Scientist: The surface in question is a patch of helices and neighboring loops on a putative nucleotidyltransferase from Thermus thermophilus.

The target sequence is: MATSLDRDKEAVLRALRPYLEGTGTRLFLFGSFARGEGRQASDLDLALLSPVPLKDLMPLLREALEEAPVVRRVDLVDLAEAEPAFRERVLSEGVLWAEF

Our starting minibinder is: SSEKRLNEVAKRLADELIKKIEKVFGGDSEEAVKRVKKLAKSKNKKVKRAFIAQAAIARQIKDPEKFKKSVENMLKKLEALQ

The predicted pose of the binder on its target:
Amino acid sequence: MATSLDRDKEAVLRALRPYLEGTGTRLFLFGSFARGEGRQASDLDLALLSPVPLKDLMPLLREALEEAPVVRRVDLVDLAEAEPAFRERVLSEGVLWAEF
Amino acid sequence: SSEKRLNEVAKRLADELIKKIEKVFGGDSEEAVKRVKKLAKSKNKKVKRAFIAQAAIARQIKDPEKFKKSVENMLKKLEALQ
């Protein structure tokens, strides 16, 4: 049986793939779920690292996630635009969910 | 609203890609430009979303010969999906 988080992961990937397939973008889970501290009510914290600038795509990606069958509120961060210390933390401690 | 944003992003990426096609292809750019414009306006949302991804990739290619090949491959692939 897939867990609730597993179902969320599949829904997220299905929502993002049409925009990201072939771009070389990596998707990471971070925050409470990545630390094993996630609860039913916890937000789903996601980060993208892409060799392609995502600035124009980010609003579309966020809208796709809002429309996806994910009950949790989803935060999506573009690591290329994040502070270097945060990016390093996600790359070292985050859970890689996909490479597009 | 979300369809409006999809169209706006597709148009912006198409315009930027077209500028580079005109620069890199030179006199041979007319056909590729017409095909890019058509794909960016596709009524098939799957094609339009794929166009956005592939146009973003192609724009970053600095080598002229690789850029030309990437654009031609993108056009063929996406036209086959329509």
């Amino acid at each position: 049986m897939a867990t609730s988080l597993d179902r969320d992961k599949e829904a997220v990937l299905r929502a993002l793939r049409p925009y990201l397939e072939g771009t070389g973008t990596r998707l990471f889970l971070f925050g409470s779920f990545a630390r094993g501290e996630g609860r039913q009510a916890s937000d789903l914290d996601l980060a993208l690292l892409s060799p392609v600038p995502l600035k124009d795509l980010m609003p579309l990606l966020r809208e796709a996630l809002e429309e996806a069958p994910v009950v949790r509120r989803v935060d999506l961060v573009d690591l290329a635009e994040a502070e270097p210390a945060f990016r390093e933390r996600v790359l070292s401690e985050g859970v890689l969910w996909a490479e597009f | 609203s979300s369809e409006k944003r999809l169209n706006e992003v597709a148009k912006r990426l198409a315009d930027e890609l077209i500028k580079k096609i005109e620069k890199v292809f030179g006199g041979d750019s007319e056909e590729a430009v017409k095909r890019v414009k058509k794909l960016a306006k596709s009524k098939n949302k799957k094609v339009k979303r794929a166009f956005i991804a592939q146009a973003a990739i192609a724009r970053q290619i600095k080598d002229p010969e690789k850029f030309k090949k990437s654009v031609e491959n993108m056009l063929k692939k996406l036209e086959a999906l329509q």

Colleague: All the structures and outcomes here are model predictions, untested by experiment. The starting design has no reliable pose on the target.

Scientist: Round one is A56V, in binder helix 3, with no known contacts to go on. Would it make a poorer binder?

Colleague: No, a better one by prediction, and it becomes the current lead. V56 packs against target V52 and L57, so the branched side chain probably fills a hydrophobic spot that alanine cannot.

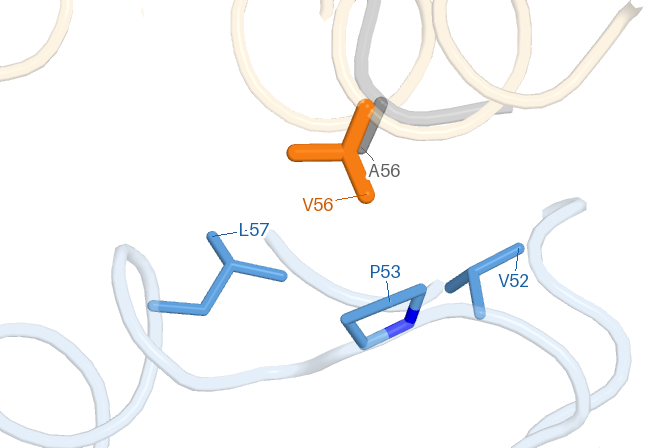
A56V near target V52, P53 and L57, with old side chains gray, new ones orange and target residues blue. In every panel, a dashed line is a polar contact in that particular model; the text counts only contacts that most of the models share.

Scientist: In helix 1, R5 lies against target P59, L60 and E63, forming a salt bridge with E63, while L13 grazes target D56. Is R5W/L13H an improvement?

Colleague: No, it's a large predicted step backward, with no dependable pose. Losing the salt bridge may contribute, but either mutation could be responsible.

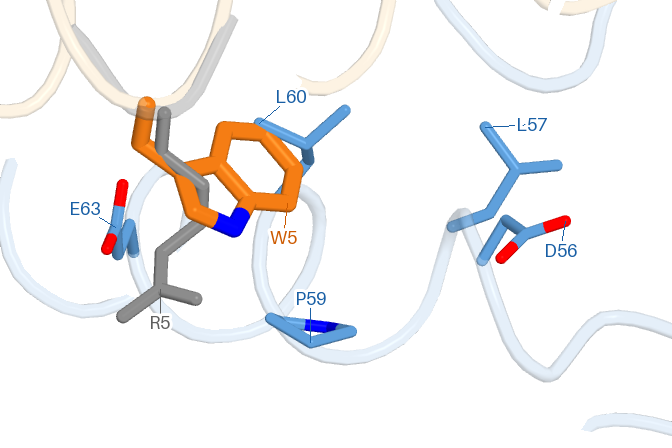
R5W, overlaid on the earlier design's pose, near target D56, P59, L60 and E63.

Scientist: A53, in helix 3, brushes target Y19, E21 and T23. How does A53G compare?

Colleague: It is predicted to bind more tightly and becomes the current lead. G53 only skims target Y19 and T23, but binder L6 now packs on Y19, I52 shifts from target L57 to L60, and Q54 hydrogen-bonds to the target's E21 backbone. Removing the methyl may let the helix settle closer.

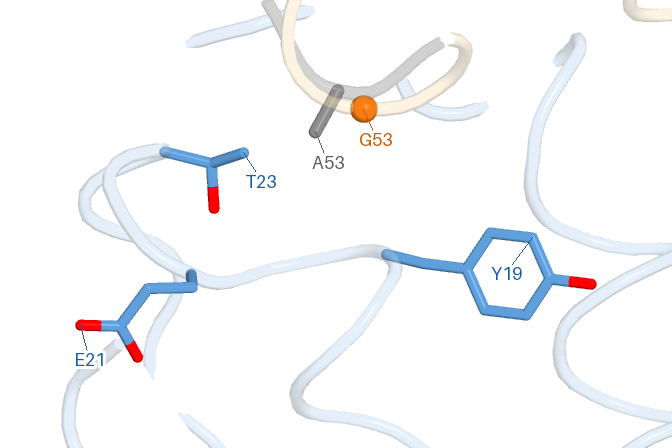
A53G near target Y19, E21 and T23.

Scientist: Suppose we add R12A/Q54K. Q54 has that backbone bond, and R12, in helix 1, forms a salt bridge with target D56. Would binding suffer?

Colleague: Yes, severely, in the model. A12 has no lasting contact, and K54 just grazes target E21 and G22. Two polar links vanish together, so their costs can't be separated.

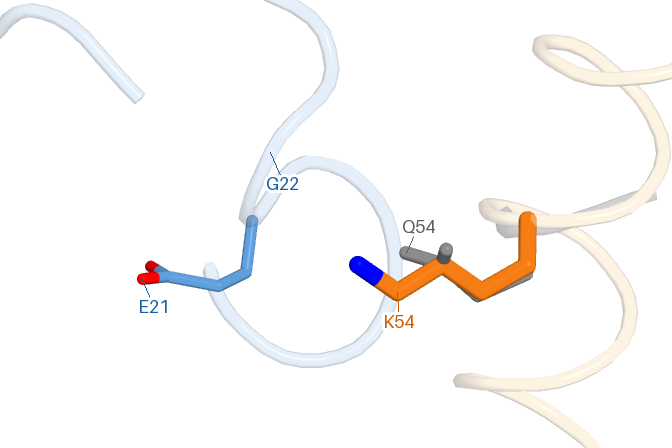
Q54K near target E21 and G22.

Scientist: L6 rests on target Y19 and L60, and G53 skims target Y19 and T23. Does L6Q/G53R improve on the current lead?

Colleague: No, predicted binding falls. Q6 hydrogen-bonds to target Y19, while R53 packs on Y19 and E21 and bonds to the P18 and E21 backbones. However, binder S2 and Q54 lose their hydrogen bonds, and binder E16 approaches the like-charged target D56. The new contacts seem to come at the expense of the existing fit.

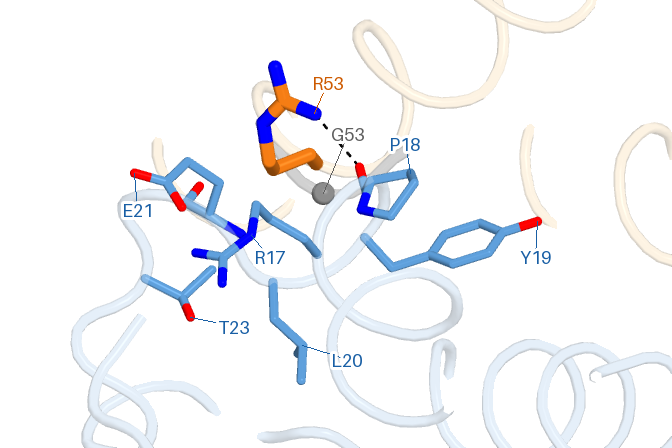
G53R near target P18, Y19, E21 and T23.

Scientist: V56 sits against target V52 and L57. How does V56F bind?

Colleague: Far more weakly, the model says, and no clear pose emerges. This spot appears to have room for valine but not an aromatic ring.

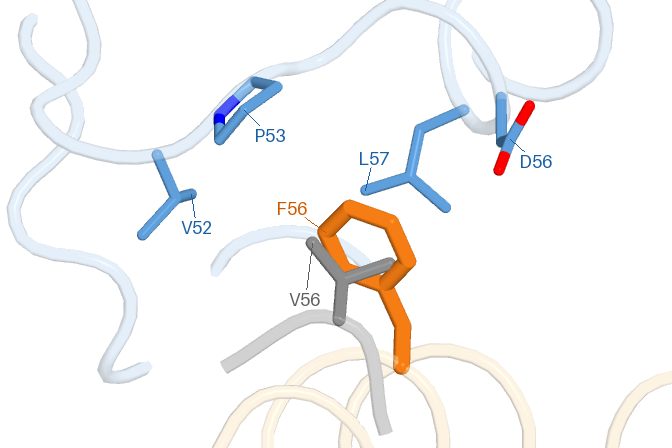
V56F near target V52, P53, D56 and L57.

Scientist: R5 pairs with target E63, and R59, in helix 3, with target D56. Would R5Y/R59Q bind less well?

Colleague: Yes, that's the prediction. Y5 still lies on target P59 and L60, but both salt bridges go, as do the binder's S2 hydrogen bond and V56's contact with target L57. Neutral residues probably suit this acidic stretch less well.

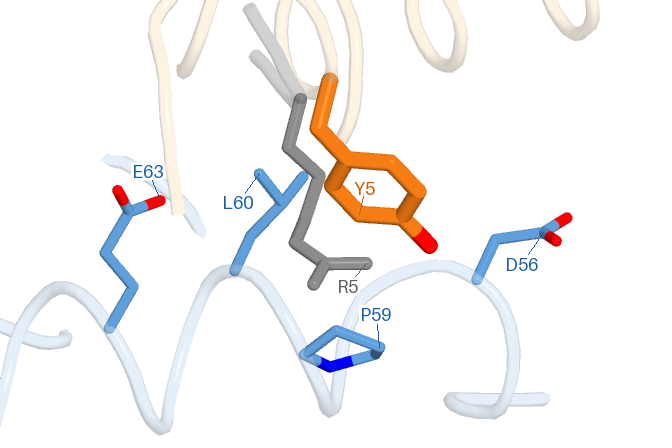
R5Y near target D56, P59, L60 and E63.

Scientist: Is L6F an improvement, given that L6 packs against target Y19 and L60?

Colleague: No, it's a major predicted setback. F6 touches the same pair, but binder S2 loses its hydrogen bond to target E67. The ring may displace the start of helix 1.

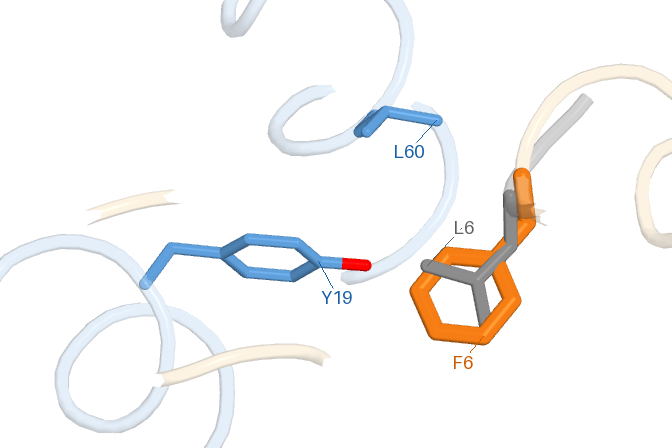
L6F near target Y19 and L60.

Scientist: S2 makes that bond to target E67, and I57, in helix 3, leans on target T23. How does S2Y/I57L compare?

Colleague: Its computed binding is much weaker. Y2 hydrogen-bonds to target Y19 and packs on L60, E63 and E67, while L57 stays on target T23. Those contacts don't explain the drop.

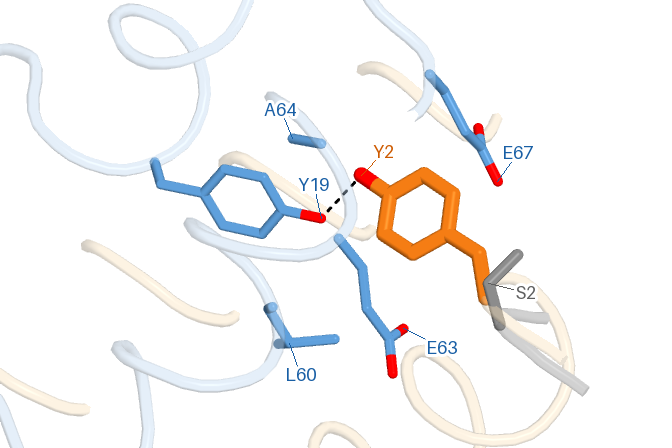
S2Y near target Y19, L60, E63 and E67.

Scientist: Suppose R5K/R12E replaces the arginines that pair with target E63 and D56. Is that a poorer binder?

Colleague: Yes, much poorer by prediction. K5 keeps the packing on target P59 and L60 but loses the salt bridge, and E12 has no stable contact. Positive charge alone seems insufficient at position 5, and an acid is an unlikely partner for target D56.

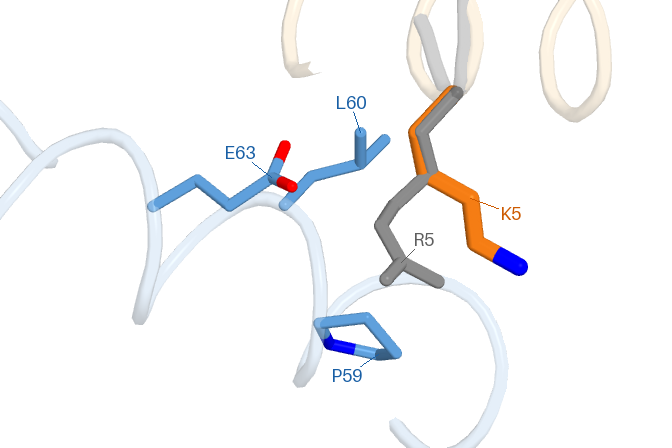
R5K near target P59, L60 and E63.

Scientist: G53 lightly touches target Y19 and T23, and R59 bridges to target D56. Is G53A/R59Y a step forward?

Colleague: No, the model puts it far behind. A53 brushes target Y19, E21 and T23, while Y59 holds no contact. Binder I52 slips back from target L60 to L57, which V56 no longer packs on. Alanine already trailed glycine here, and the lost salt bridge probably adds to the cost.

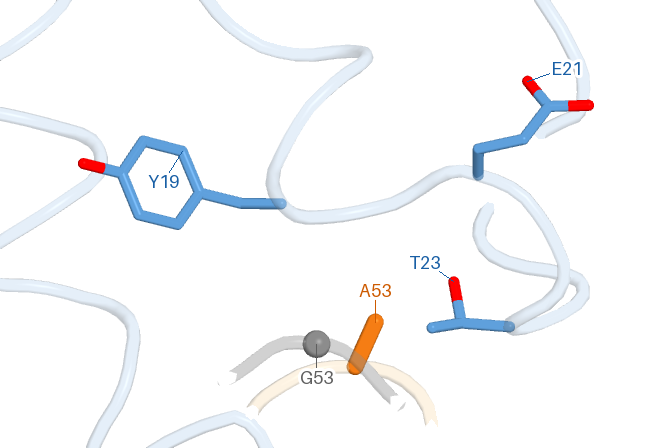
G53A near target Y19, E21 and T23.

Scientist: Q60, in helix 3, lies against target V52 and P53. How does Q60M fare?

Colleague: It is expected to bind more weakly. M60 keeps both neighbors, but I52 replaces V56 in packing against target L57. A more hydrophobic side chain may subtly shift the helix.

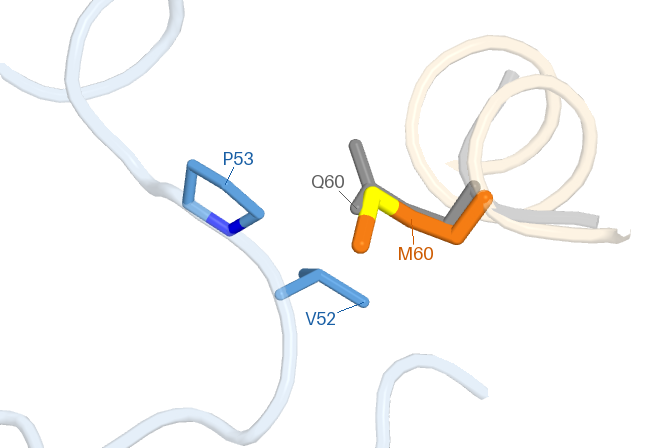
Q60M near target V52 and P53.

Scientist: R5 covers target P59 and L60 and pairs with E63. Would R5E alone weaken binding?

Colleague: Yes, according to the prediction. E5 packs only on target L60 and puts negative charge beside E63. Binder S2 gains a hydrogen bond to target E63, apparently too little to offset the repulsion and lost packing.

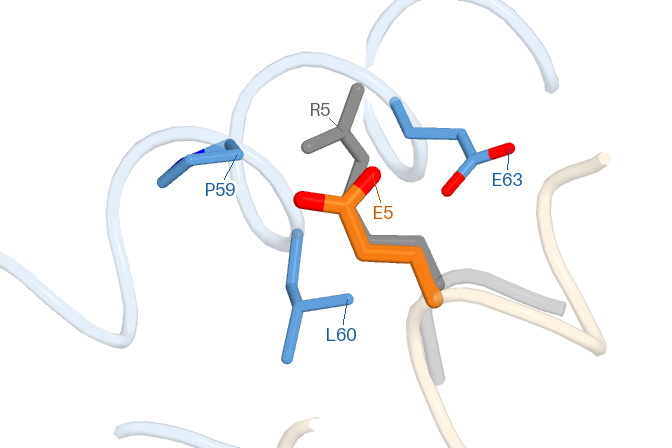
R5E near target P59, L60 and E63.

Scientist: R12 pairs with target D56, and V56 packs on target V52 and L57. Is R12A/V56A an improvement?

Colleague: No, predicted binding drops sharply. A12 loses the salt bridge and A56 scarcely reaches its neighbors. The binder's S2 bond and I52's contact with target L60 also go. Both alanines are probably too short.

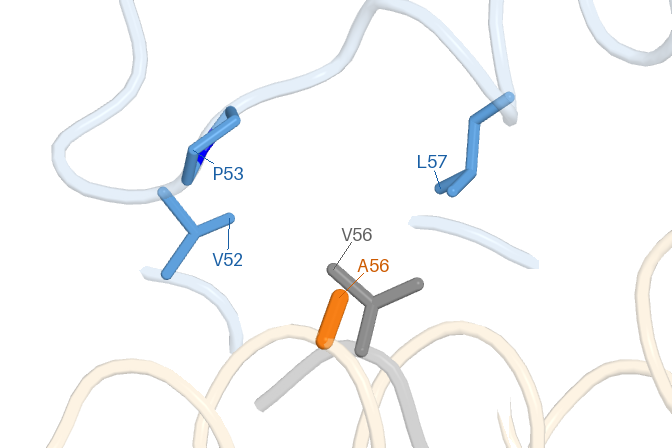
V56A near target V52, P53 and L57.

Scientist: Q54 hydrogen-bonds to the backbone of target E21. How does Q54T compare?

Colleague: It binds far more weakly in the model. T54 makes no persistent contact. Threonine falls short and lysine also missed the bond, which suggests both glutamine's reach and its amide matter.

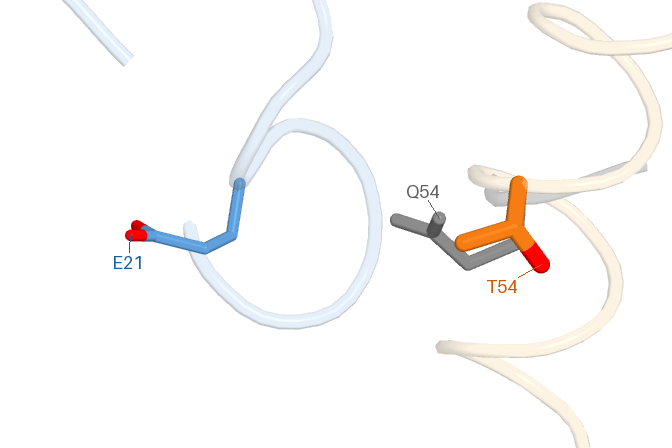
Q54T near target E21.

Scientist: V9, in helix 1, rests on target L60, and R12 pairs with target D56. Would V9I/R12Y be a poorer binder?

Colleague: Yes, far poorer by prediction, with no reliable pose. Every variant that replaces R12 has fared badly, though always alongside another mutation, so isoleucine's own effect is unknown.

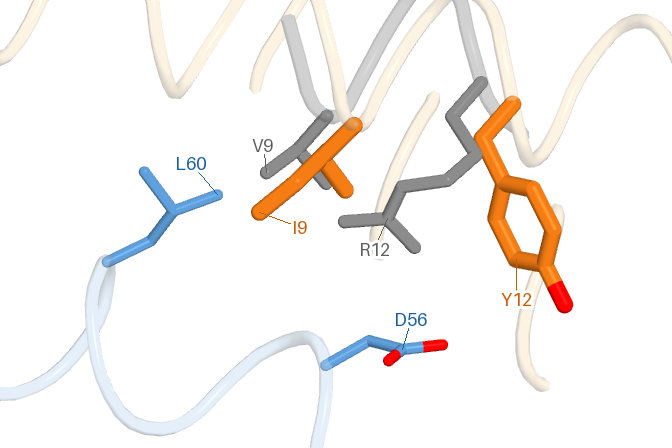
V9I/R12Y near target D56 and L60.

Scientist: In helix 3, A50 grazes target P18 and I52 packs on target L60. Is A50L/I52W an improvement?

Colleague: No, it's a big computed step backward, and the pose becomes uncertain. Either larger side chain could crowd the interface.

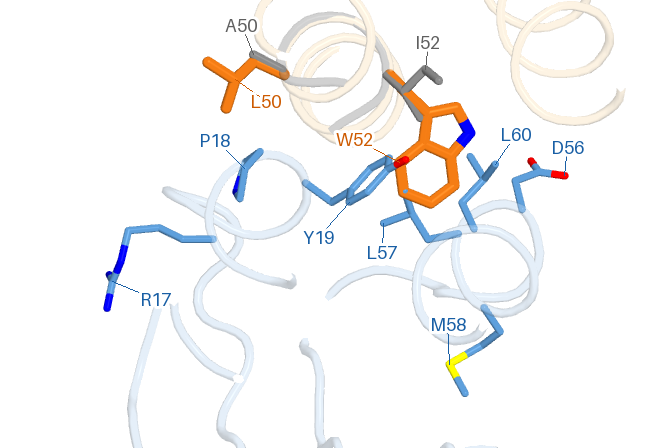
A50L/I52W, overlaid on the earlier design's pose, near target P18, Y19, L57 and L60.

Scientist: R49, in helix 3, lies on target P18 and Y19, while L75, in helix 4, has no regular target contact. How does R49K/L75I bind?

Colleague: More tightly, by prediction, so it becomes the current lead. K49 keeps both contacts, I75 still has none, and binder I52 adds packing on target L57. That contact also appears in weaker variants, so the cause of the gain is unclear.

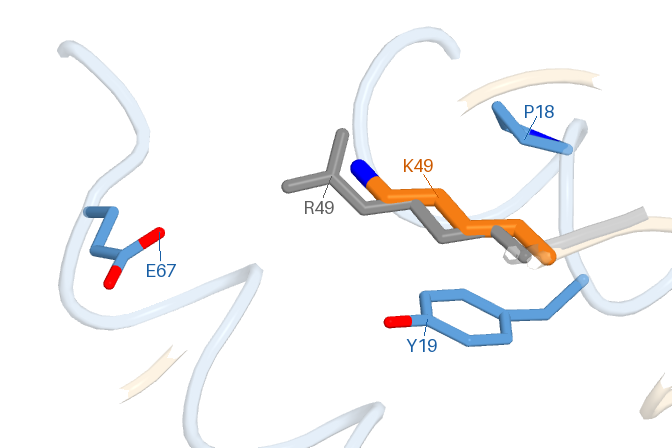
R49K near target P18, Y19 and E67.

Scientist: K46, in helix 3, has no stable target contact, and I57 leans on target T23. Would K46E/I57V weaken binding?

Colleague: No, it strengthens predicted binding and is carried forward. E46 packs on target P18, and V57 stays on target T23. The added contact or the smaller side chain might help, but neither mutation appears alone.

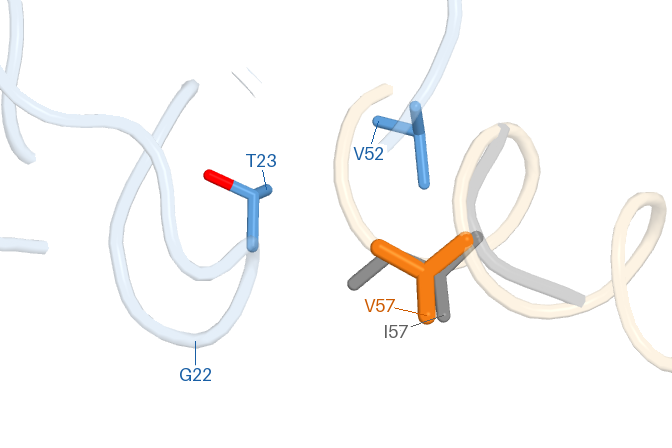
I57V near target G22, T23 and V52.

Scientist: Which design is best overall?

Colleague: That one, carrying K46E/R49K/A53G/A56V/I57V/L75I. It has a confident modelled interface and far better predicted binding than the start.

Its sequence is: SSEKRLNEVAKRLADELIKKIEKVFGGDSEEAVKRVKKLAKSKNKEVKKAFIGQAVVARQIKDPEKFKKSVENMIKKLEALQ

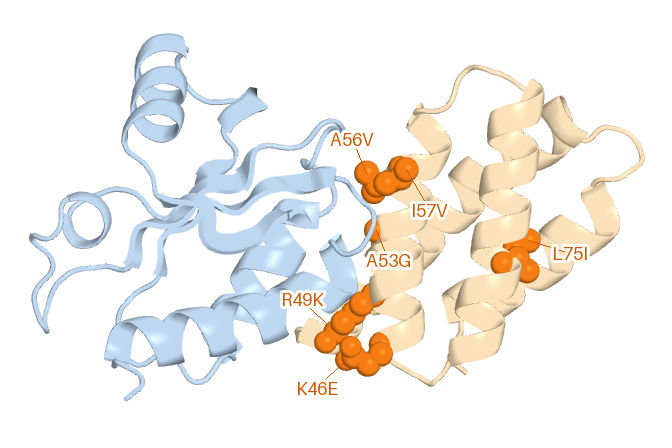
The final complex, with the target pale blue, the binder pale orange and side chains that differ from the start as orange spheres.

Scientist: So what does this target want from a binder?

Colleague: The predictions favor moderately sized hydrophobic side chains: binder L6 on target Y19, V9 on L60, I52 on L57 and L60, V56 on V52 and L57, and V57 on T23. Glycine at binder position 53 seems to let these surfaces meet.

They also favor arginines facing the target's acids, R5 at E63 and both R12 and R59 at D56, with hydrogen bonds from binder S2 to target E67 and from Q54 to the E21 backbone. Binder E46 and K49 cover target P18, A50 bonds to it backbone to backbone, and Q60 rests on target V52 and P53.

They argue against phenylalanine at binder positions 6 and 56, alanine at 53 or 56, an acid at 5, and shortening Q54. Extra contacts are no guarantee of better predicted binding, especially when they displace these polar links.